The target was a C_GCAxxG_C_C family protein from Planctomycetota.

Target sequence: MKSKEAVSYYRGKENFNCAQAILKAYQEDFNITDQQILEYKKFGGGKAEGGVCGALFAAKKLIHNEDISNHVEQHFSKAAGAITCREVLSLKQLSCHKCVENIAESLDEYLKGKK

Starting nanobody, numbered sequentially along the chain: QVQLQESGGGLVQAGGSLTLSCAVSGLTFSDYHMGWFRQAPGKEREFVAAISSGLGNTYYTDSVKGRFTISRDNAKNTVFLQMNSLKPEDTAVYYCAAVRNVIRLRYLEEEDADYWGQGTQVTVSS

Predicted structure:
């Protein structure tokens, strides 16, 4: 299961942030380049557009269907209590590792769809 | 109204190169995945390449990997197909397609496309 790989990349050997961990774990599934992963370092710590959680931000960039993308966001928001990094950390409903896990599990379900 | 206009087709000798362009108007281009399909005489239209709206990830059918490169320029609302090392079996009408939603862009099919161009002929002589 790639959700366990995604969690292992978060602050692992390469010190990836939440967004980078998602991109790395799903690199082959979405033909992501190493350069794209490096570029996502700048989106850690709530620096993504709208302050969105890095893992959620990465997933929304990877998902090719707007309805599924919105569903993943809603599912994350239900579990974490919010979608921004600042709010998620303040509410403490999910740890950072659990945020990565939640998003990765949604991506695993997305990839089980049509082929 | 949405328009997709291909250009850059023509006659080329085997081993040669062509660059196809598809200019897109009437939609928010950055929201759409873009793809190229082709139809050889007597065959069904088949997937060639696609590029996502999000990260710009690219996907290719096996027969063109390493020879063709899809790219997009969101500022110019244009998608490109660079075709190198062309072979006679690449002869076809090439169609640009715009795709709003798909599960896996890697497995893009004809029915996934929301809008089509008119096609441009590519002929590769031996």
């Amino acid at each position: 299961m790639k959700s366990k790989e995604a969690v292992s990349y978060y602050r692992g050997k390469e010190n990836f942030n939440c967004a980078q961990a998602i991109l790395k774990a799903y690199q082959e599934d979405f033909n992501i380049t190493d350069q794209q992963i490096l570029e996502y370092k700048k989106f850690g710590g709530g620096k993504a557009e709208g302050g969105v959680c890095g893992a959620l931000f990465a997933a929304k960039k990877l998902i090719h269907n707007e309805d599924i993308s919105n569903h993943v966001e809603q599912h994350f928001s239900k579990a974490a209590g919010a979608i921004t990094c600042r709010e998620v950390l303040s509410l403490k409903q999910l740890s950072c590792h659990k945020c990565v896990e939640n998003i990765a599990e949604s991506l695993d379900e997305y990839l089980k769809g049509k082929k | 109204q949405v328009q997709l206009q291909e250009s850059g087709g023509g006659l080329v000798q085997a081993g040669g190169s062509l660059t196809l362009s598809c200019a897109v108007s009437g939609l928010t281009f950055s929201d759409y995945h873009m793809g190229w399909f082709r139809q050889a005489p007597g065959k069904e239209r088949e997937f060639v390449a696609a590029i996502s709206s999000g990260l710009g990830n690219t996907y290719y059918t096996d027969s063109v990997k390493g020879r063709f490169t899809i790219s997009r320029d969101n500022a110019k609302n244009t998608v490109f197909l660079q075709m190198n090392s062309l072979k006679p079996e690449d002869t076809a009408v090439y169609y640009c397609a715009a795709v709003r939603n798909v599960i896996r862009l890697r497995y893009l099919e004809e029915e996934d496309a929301d809008y089509w161009g008119q096609g441009t002929q590519v002929t590769v002589s031996s």

All structures and binding changes described here were computed, not observed in an experiment.

The first design combined Leu55Tyr in the binder's CDR2 with Arg106Thr in CDR3. Leu55 had rested against target Tyr40, Lys61 and Leu62, while Arg106 had hydrogen-bonded to the target backbone at Glu28 and Asp29. This form was predicted to grip the target far less tightly and was dropped. No reliable binding mode emerged. Tyrosine may have been too bulky, or threonine too short to replace arginine's bonds.

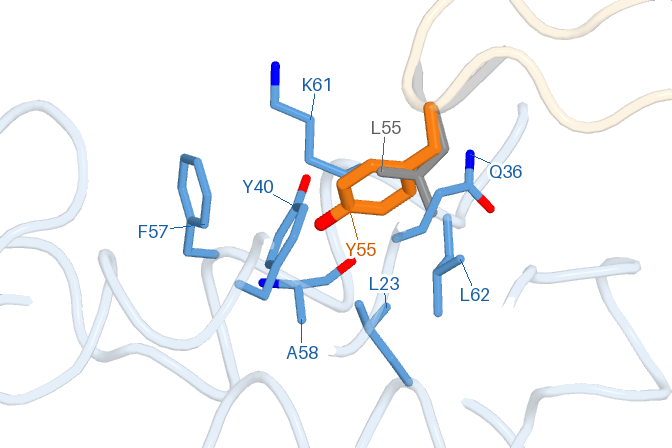
Leu55Tyr overlaid on the parent's pose near target Tyr40, Lys61 and Leu62, with the old side chain gray, the new one orange and target residues blue. These views use one predicted model apiece and draw its polar contacts as dashes; the text follows the consensus of the predictions, so the two can differ.

The next design carried Asn57Thr in CDR2 and Val102Ala in CDR3. Asn57 had touched target Phe30 and hydrogen-bonded to its backbone, and Val102 had shared a backbone hydrogen bond with target His64. Predicted binding after these mutations improved, and the design became the parent sequence. Thr57 kept the Phe30 contact without the bond, while Ala102 kept the His64 bond, which needs no side chain. Threonine's methyl group may suit the aromatic surface, but neither mutation could be credited alone.

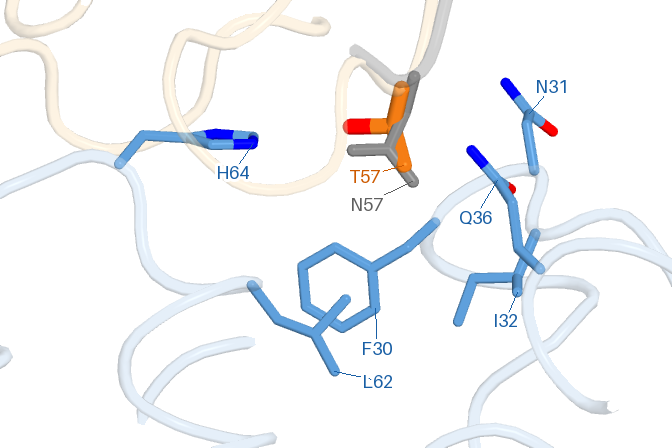
Asn57Thr beside target Phe30, Asn31 and Ile32.

Thr57Lys was then paired with Tyr107Arg in CDR3. Thr57 had lain against target Phe30, and Tyr107 against target Lys114. The binder with both was predicted to fall far behind the parent sequence, which was retained. The model could not place it with confidence. Plausibly, a long, charged lysine fitted poorly beside Phe30, or the arginine was repelled by Lys114.

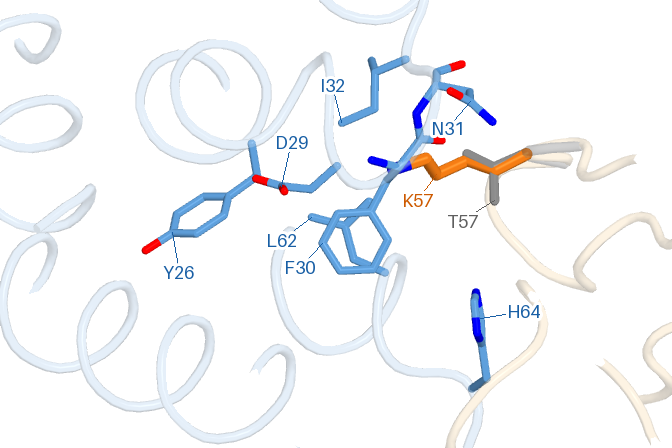
Thr57Lys overlaid on the parent's pose near target Phe30 and Ile32.

Leu105Val changed only CDR3, where the leucine had touched target His64 and hydrogen-bonded to it through the binder's backbone. The Leu105Val form gripped the target more tightly in the prediction and became the parent sequence. Though smaller, valine reached target Phe30, Tyr110, Leu111 and Lys114, and formed a backbone-to-backbone hydrogen bond with Lys114. Binder Arg104 also gained a bond to the backbone of target Gly113. The compact, branched side chain probably let the loop settle into a hydrophobic patch that leucine had missed.

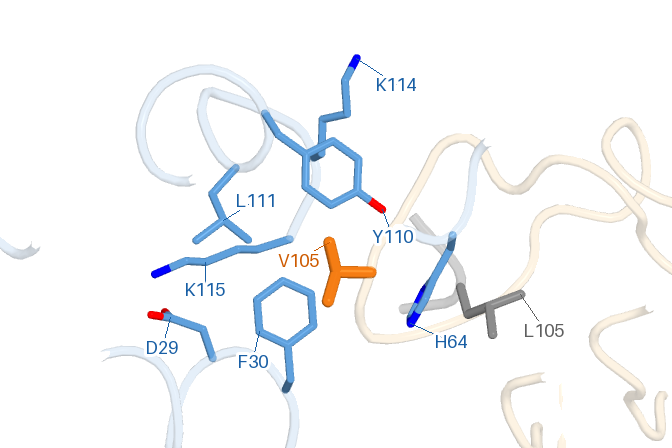
Leu105Val among target Phe30, His64, Tyr110, Leu111 and Lys114.

Asp31Arg in CDR1 came with Ile103Gln in CDR3. Asp31 had made no steady contact with the target, and Ile103 had only grazed target Lys114. Modelled binding after the pair improved, so both entered the parent sequence. Arg31 formed a salt bridge with target Glu66, whereas Gln103 remained at the fringe. Replacing a negative charge with a positive one near a glutamate was the likelier explanation, though it was not tested separately.

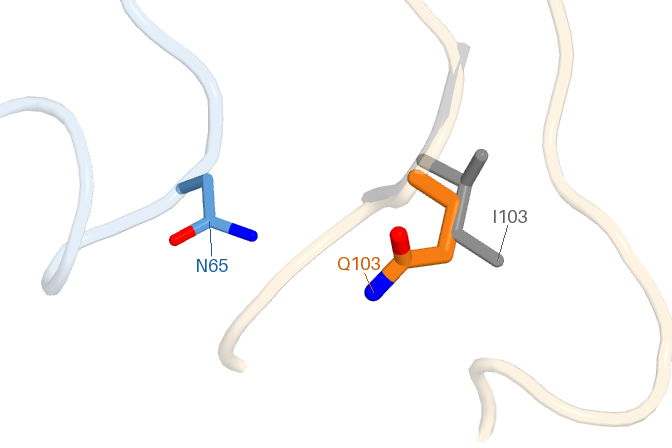
Ile103Gln with target Asn65.

Val105Ile and Arg106Pro altered adjacent CDR3 residues. Val105 had occupied the hydrophobic patch, and Arg106 had hydrogen-bonded to target Asn31 and the backbone of Glu28 and Asp29, while touching Lys115. This binder was expected to perform far worse than the parent sequence and was discarded. It had no dependable pose. Proline removes arginine's hydrogen-bond donors and constrains the backbone, and isoleucine's extra carbon might have crowded the patch.

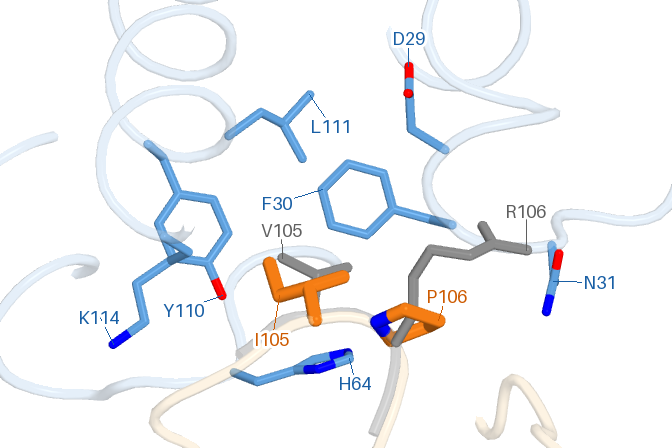
Val105Ile and Arg106Pro near target Asp29, Phe30, Asn31 and Tyr110.

Another CDR3 design joined Arg100Lys to Arg104Phe. Arg100 had formed a salt bridge with target Glu66, while Arg104 had bonded to the backbone of target Gly113 and leaned on Lys114. This form was computed to hold the target less tightly and was not kept. Lys100 preserved the salt bridge. Phe104 lost the Gly113 bond and spread onto target Phe30 and His64, while binder Thr57 and Val105 both lost Phe30. The ring may have competed with its neighbours for that surface.

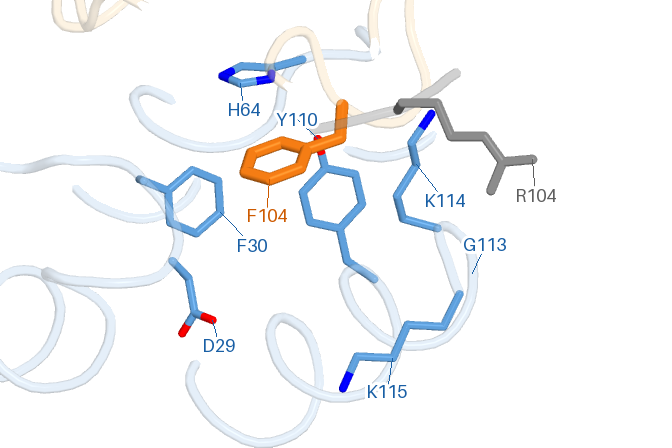
Arg104Phe among target Phe30, His64, Gly113 and Lys114.

Arg100Lys was next combined with Val105Leu. In the parent sequence, Arg100 paired with target Glu66, and Val105 touched target Phe30, Tyr110, Leu111 and Lys114. Predicted binding after these mutations was greatly reduced, and neither was adopted. Lysine again held the salt bridge, but Leu105 withdrew to target His64, and binder Arg104 lost target Gly113 and Lys114. This largely reversed the earlier effect of valine, pointing to position 105 as the probable cause.

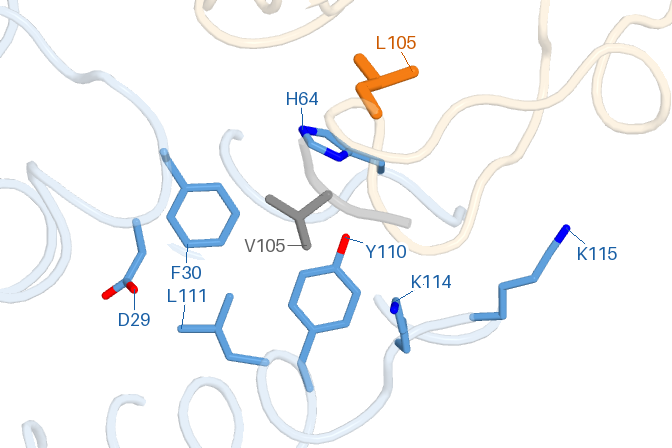
Val105Leu near target Phe30, His64, Tyr110 and Leu111.

Arg104Tyr, on its own, replaced the CDR3 arginine that had engaged target Gly113 and Lys114. The binder with this mutation was predicted to trail the parent sequence by a wide margin and was set aside. Tyr104 hydrogen-bonded to the backbone of target Asp29 and lay against Phe30, His64 and Lys114, while binder Val105 lost target Phe30 and Tyr110. The added contacts apparently did not compensate for an aromatic ring intruding where valine had sat.

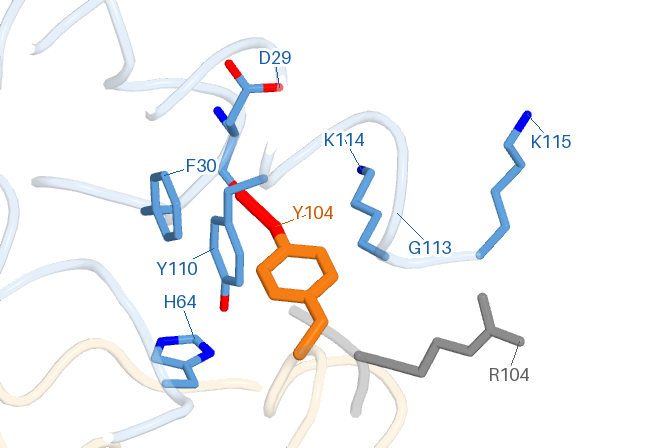
Arg104Tyr among target Asp29, Phe30, His64 and Lys114.

Thr57Ser in CDR2 accompanied Asn101His in CDR3. Thr57 had touched target Phe30 and Ile32, while Asn101 had rested on target Asn65 and bonded to the Glu66 backbone. This form gripped the target much less tightly in the model and was dropped. Ser57 exchanged its nonpolar contacts for a bond to the Phe30 backbone, His101 kept asparagine's interactions and also touched Glu66, and binder Val105 lost target Leu111. Losing threonine's methyl group may have mattered, although histidine's bulk could not be excluded.

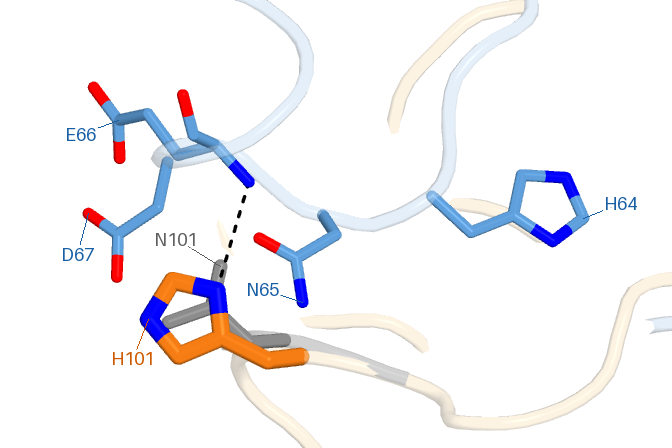
Asn101His beside target Asn65 and Glu66.

Arg100Leu and Arg104Leu removed two CDR3 charges, one formerly paired with target Glu66 and the other beside target Gly113 and Lys114. Computed binding after the mutations was essentially unchanged, and the parent sequence stayed. Leu100 merely brushed target His64 and Glu66, while Leu104 settled against target Tyr110 and Leu111. Binder Val105 again lost target Phe30 and Tyr110, so that loss alone could not explain the aromatic results. Leu104's hydrophobic contacts and new bonds from binder Gln103 to target Tyr110 may have compensated.

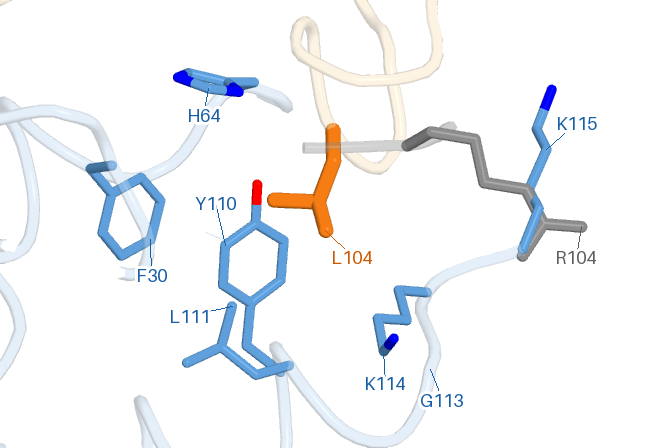
Arg104Leu near target Tyr110, Leu111 and Lys114.

Ser52Thr and Tyr59Phe both lay in CDR2. Ser52 had touched target His64, and Tyr59 had covered target Phe30, Asn31 and His64 while hydrogen-bonding to the Phe30 backbone. The binder with this pair was predicted to underperform the parent sequence and was not retained. Both residues kept their packing, but Phe59 lacked the hydroxyl for the bond, and binder Thr57 lost target Phe30. The missing bond was a plausible cause, though the larger Thr52 might have contributed.

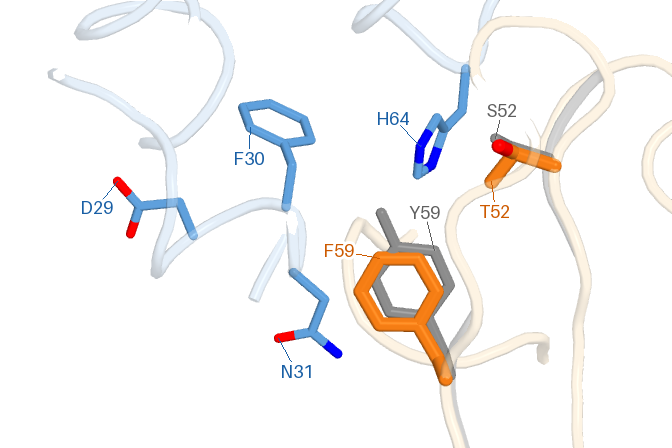
Tyr59Phe and Ser52Thr near target Phe30, Asn31 and His64.

Arg100Ala and Asn101Val replaced the CDR3 residues that had supplied a salt bridge to target Glu66 and a hydrogen bond to its backbone. This form was expected to grip the target far more weakly and was discarded. No convincing complex was modelled. Since position 100 had already lost its charge in a design with no net predicted penalty, suspicion fell more on losing asparagine's amide, or on losing both interactions together.

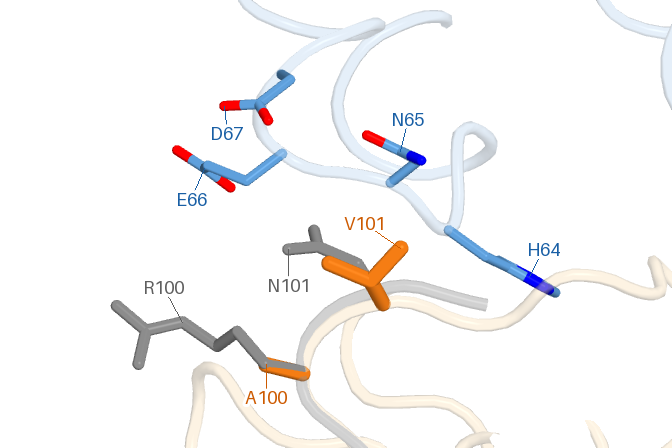
Asn101Val and Arg100Ala near target Asn65 and Glu66.

Ser52Ala in CDR2 was tried with Val105Leu in CDR3. Ser52 had met target His64, and Val105 had filled the patch around target Phe30 and Tyr110. Predicted binding after these mutations fell sharply, leaving the parent sequence in place. Ala52 scarcely reached His64, and Leu105 once more abandoned the patch, with binder Arg104 losing target Gly113 and Lys114. The same shift alongside a different second mutation strengthened the inference that leucine was the wrong shape here.

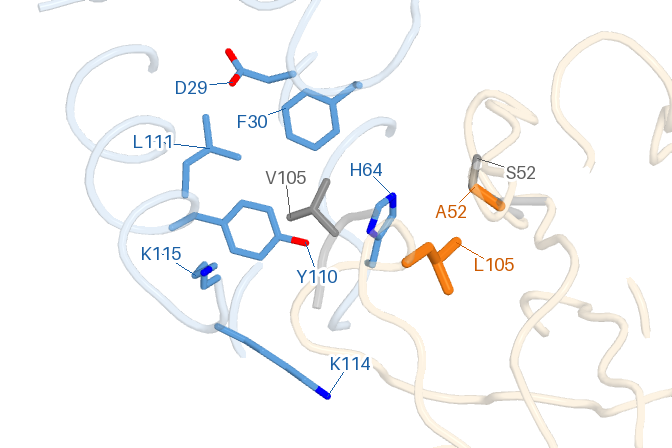
Val105Leu and Ser52Ala near target Phe30, His64 and Tyr110.

Arg104Phe was also made alone, again removing the CDR3 arginine that had contacted target Gly113 and Lys114. This binder was computed to underperform the parent sequence and was not kept. Phe104 lay on target Phe30 and His64, and binder Val105 lost target Phe30, Tyr110 and Leu111. Phenylalanine was therefore enough to account for the earlier decline alongside Arg100Lys. The contacts did not explain why tyrosine had fared worse still.

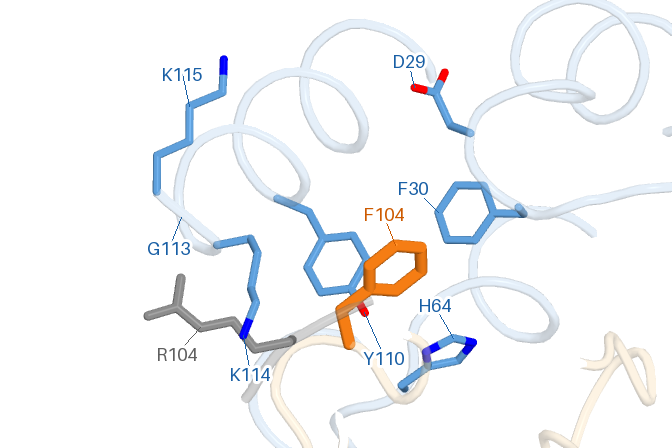
Arg104Phe near target Phe30, His64 and Tyr110.

Thr58Leu in CDR2 was combined with Val105Ser in CDR3. Thr58 had bonded to target Asn31 through its own backbone, and Val105 had occupied the hydrophobic patch. This form was predicted to hold the target far less tightly and was dropped. Leu58 preserved the bond, but Ser105 touched only target Tyr110, and binder Arg31 and Tyr59 lost their bonds to target Glu66 and Phe30, respectively. A small polar side chain probably could not anchor the loop, though its effect was not isolated.

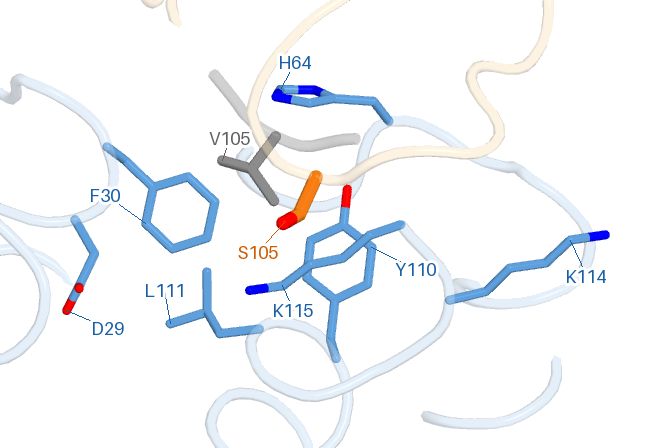
Val105Ser near target Phe30, Tyr110 and Leu111.

The best design carried Asp31Arg, Asn57Thr, Val102Ala, Ile103Gln and Leu105Val. It was predicted to bind far better than the starting nanobody, with a confidently modelled interface.

Final sequence: QVQLQESGGGLVQAGGSLTLSCAVSGLTFSRYHMGWFRQAPGKEREFVAAISSGLGTTYYTDSVKGRFTISRDNAKNTVFLQMNSLKPEDTAVYYCAAVRNAQRVRYLEEEDADYWGQGTQVTVSS

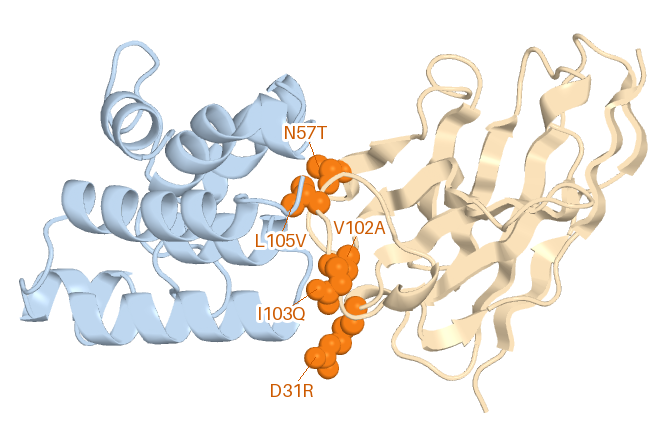
The final complex, with the target pale blue, the binder pale orange and the side chains that differ from the start as orange spheres.

The predictions favored a compact hydrophobic residue at binder position 105, specifically valine, against target Phe30, Tyr110, Leu111 and Lys114. They also favored binder Thr57 on target Phe30 and Ile32, with Tyr59 supplying both a ring and a hydrogen bond nearby. Binder His33, Ser52 and Ala102 held target His64. Around target Glu66, the preferred design offered positive charges at binder positions 31 and 100 and an asparagine at 101, although the charge at 100 appeared replaceable. Binder Leu55 covered target Ile32, Gln36 and Tyr40, and Arg106 donated hydrogen bonds to the target backbone at Glu28 and Asp29.

The clearest feature to avoid was an aromatic ring at binder position 104, where arginine or possibly leucine was preferred. Leucine at 105 was consistently disfavored. Designs with isoleucine or serine at 105, or replacing Leu55, Thr57, Tyr59, Asn101 or Arg106, also had weaker predicted binding, but that evidence came only from paired mutations.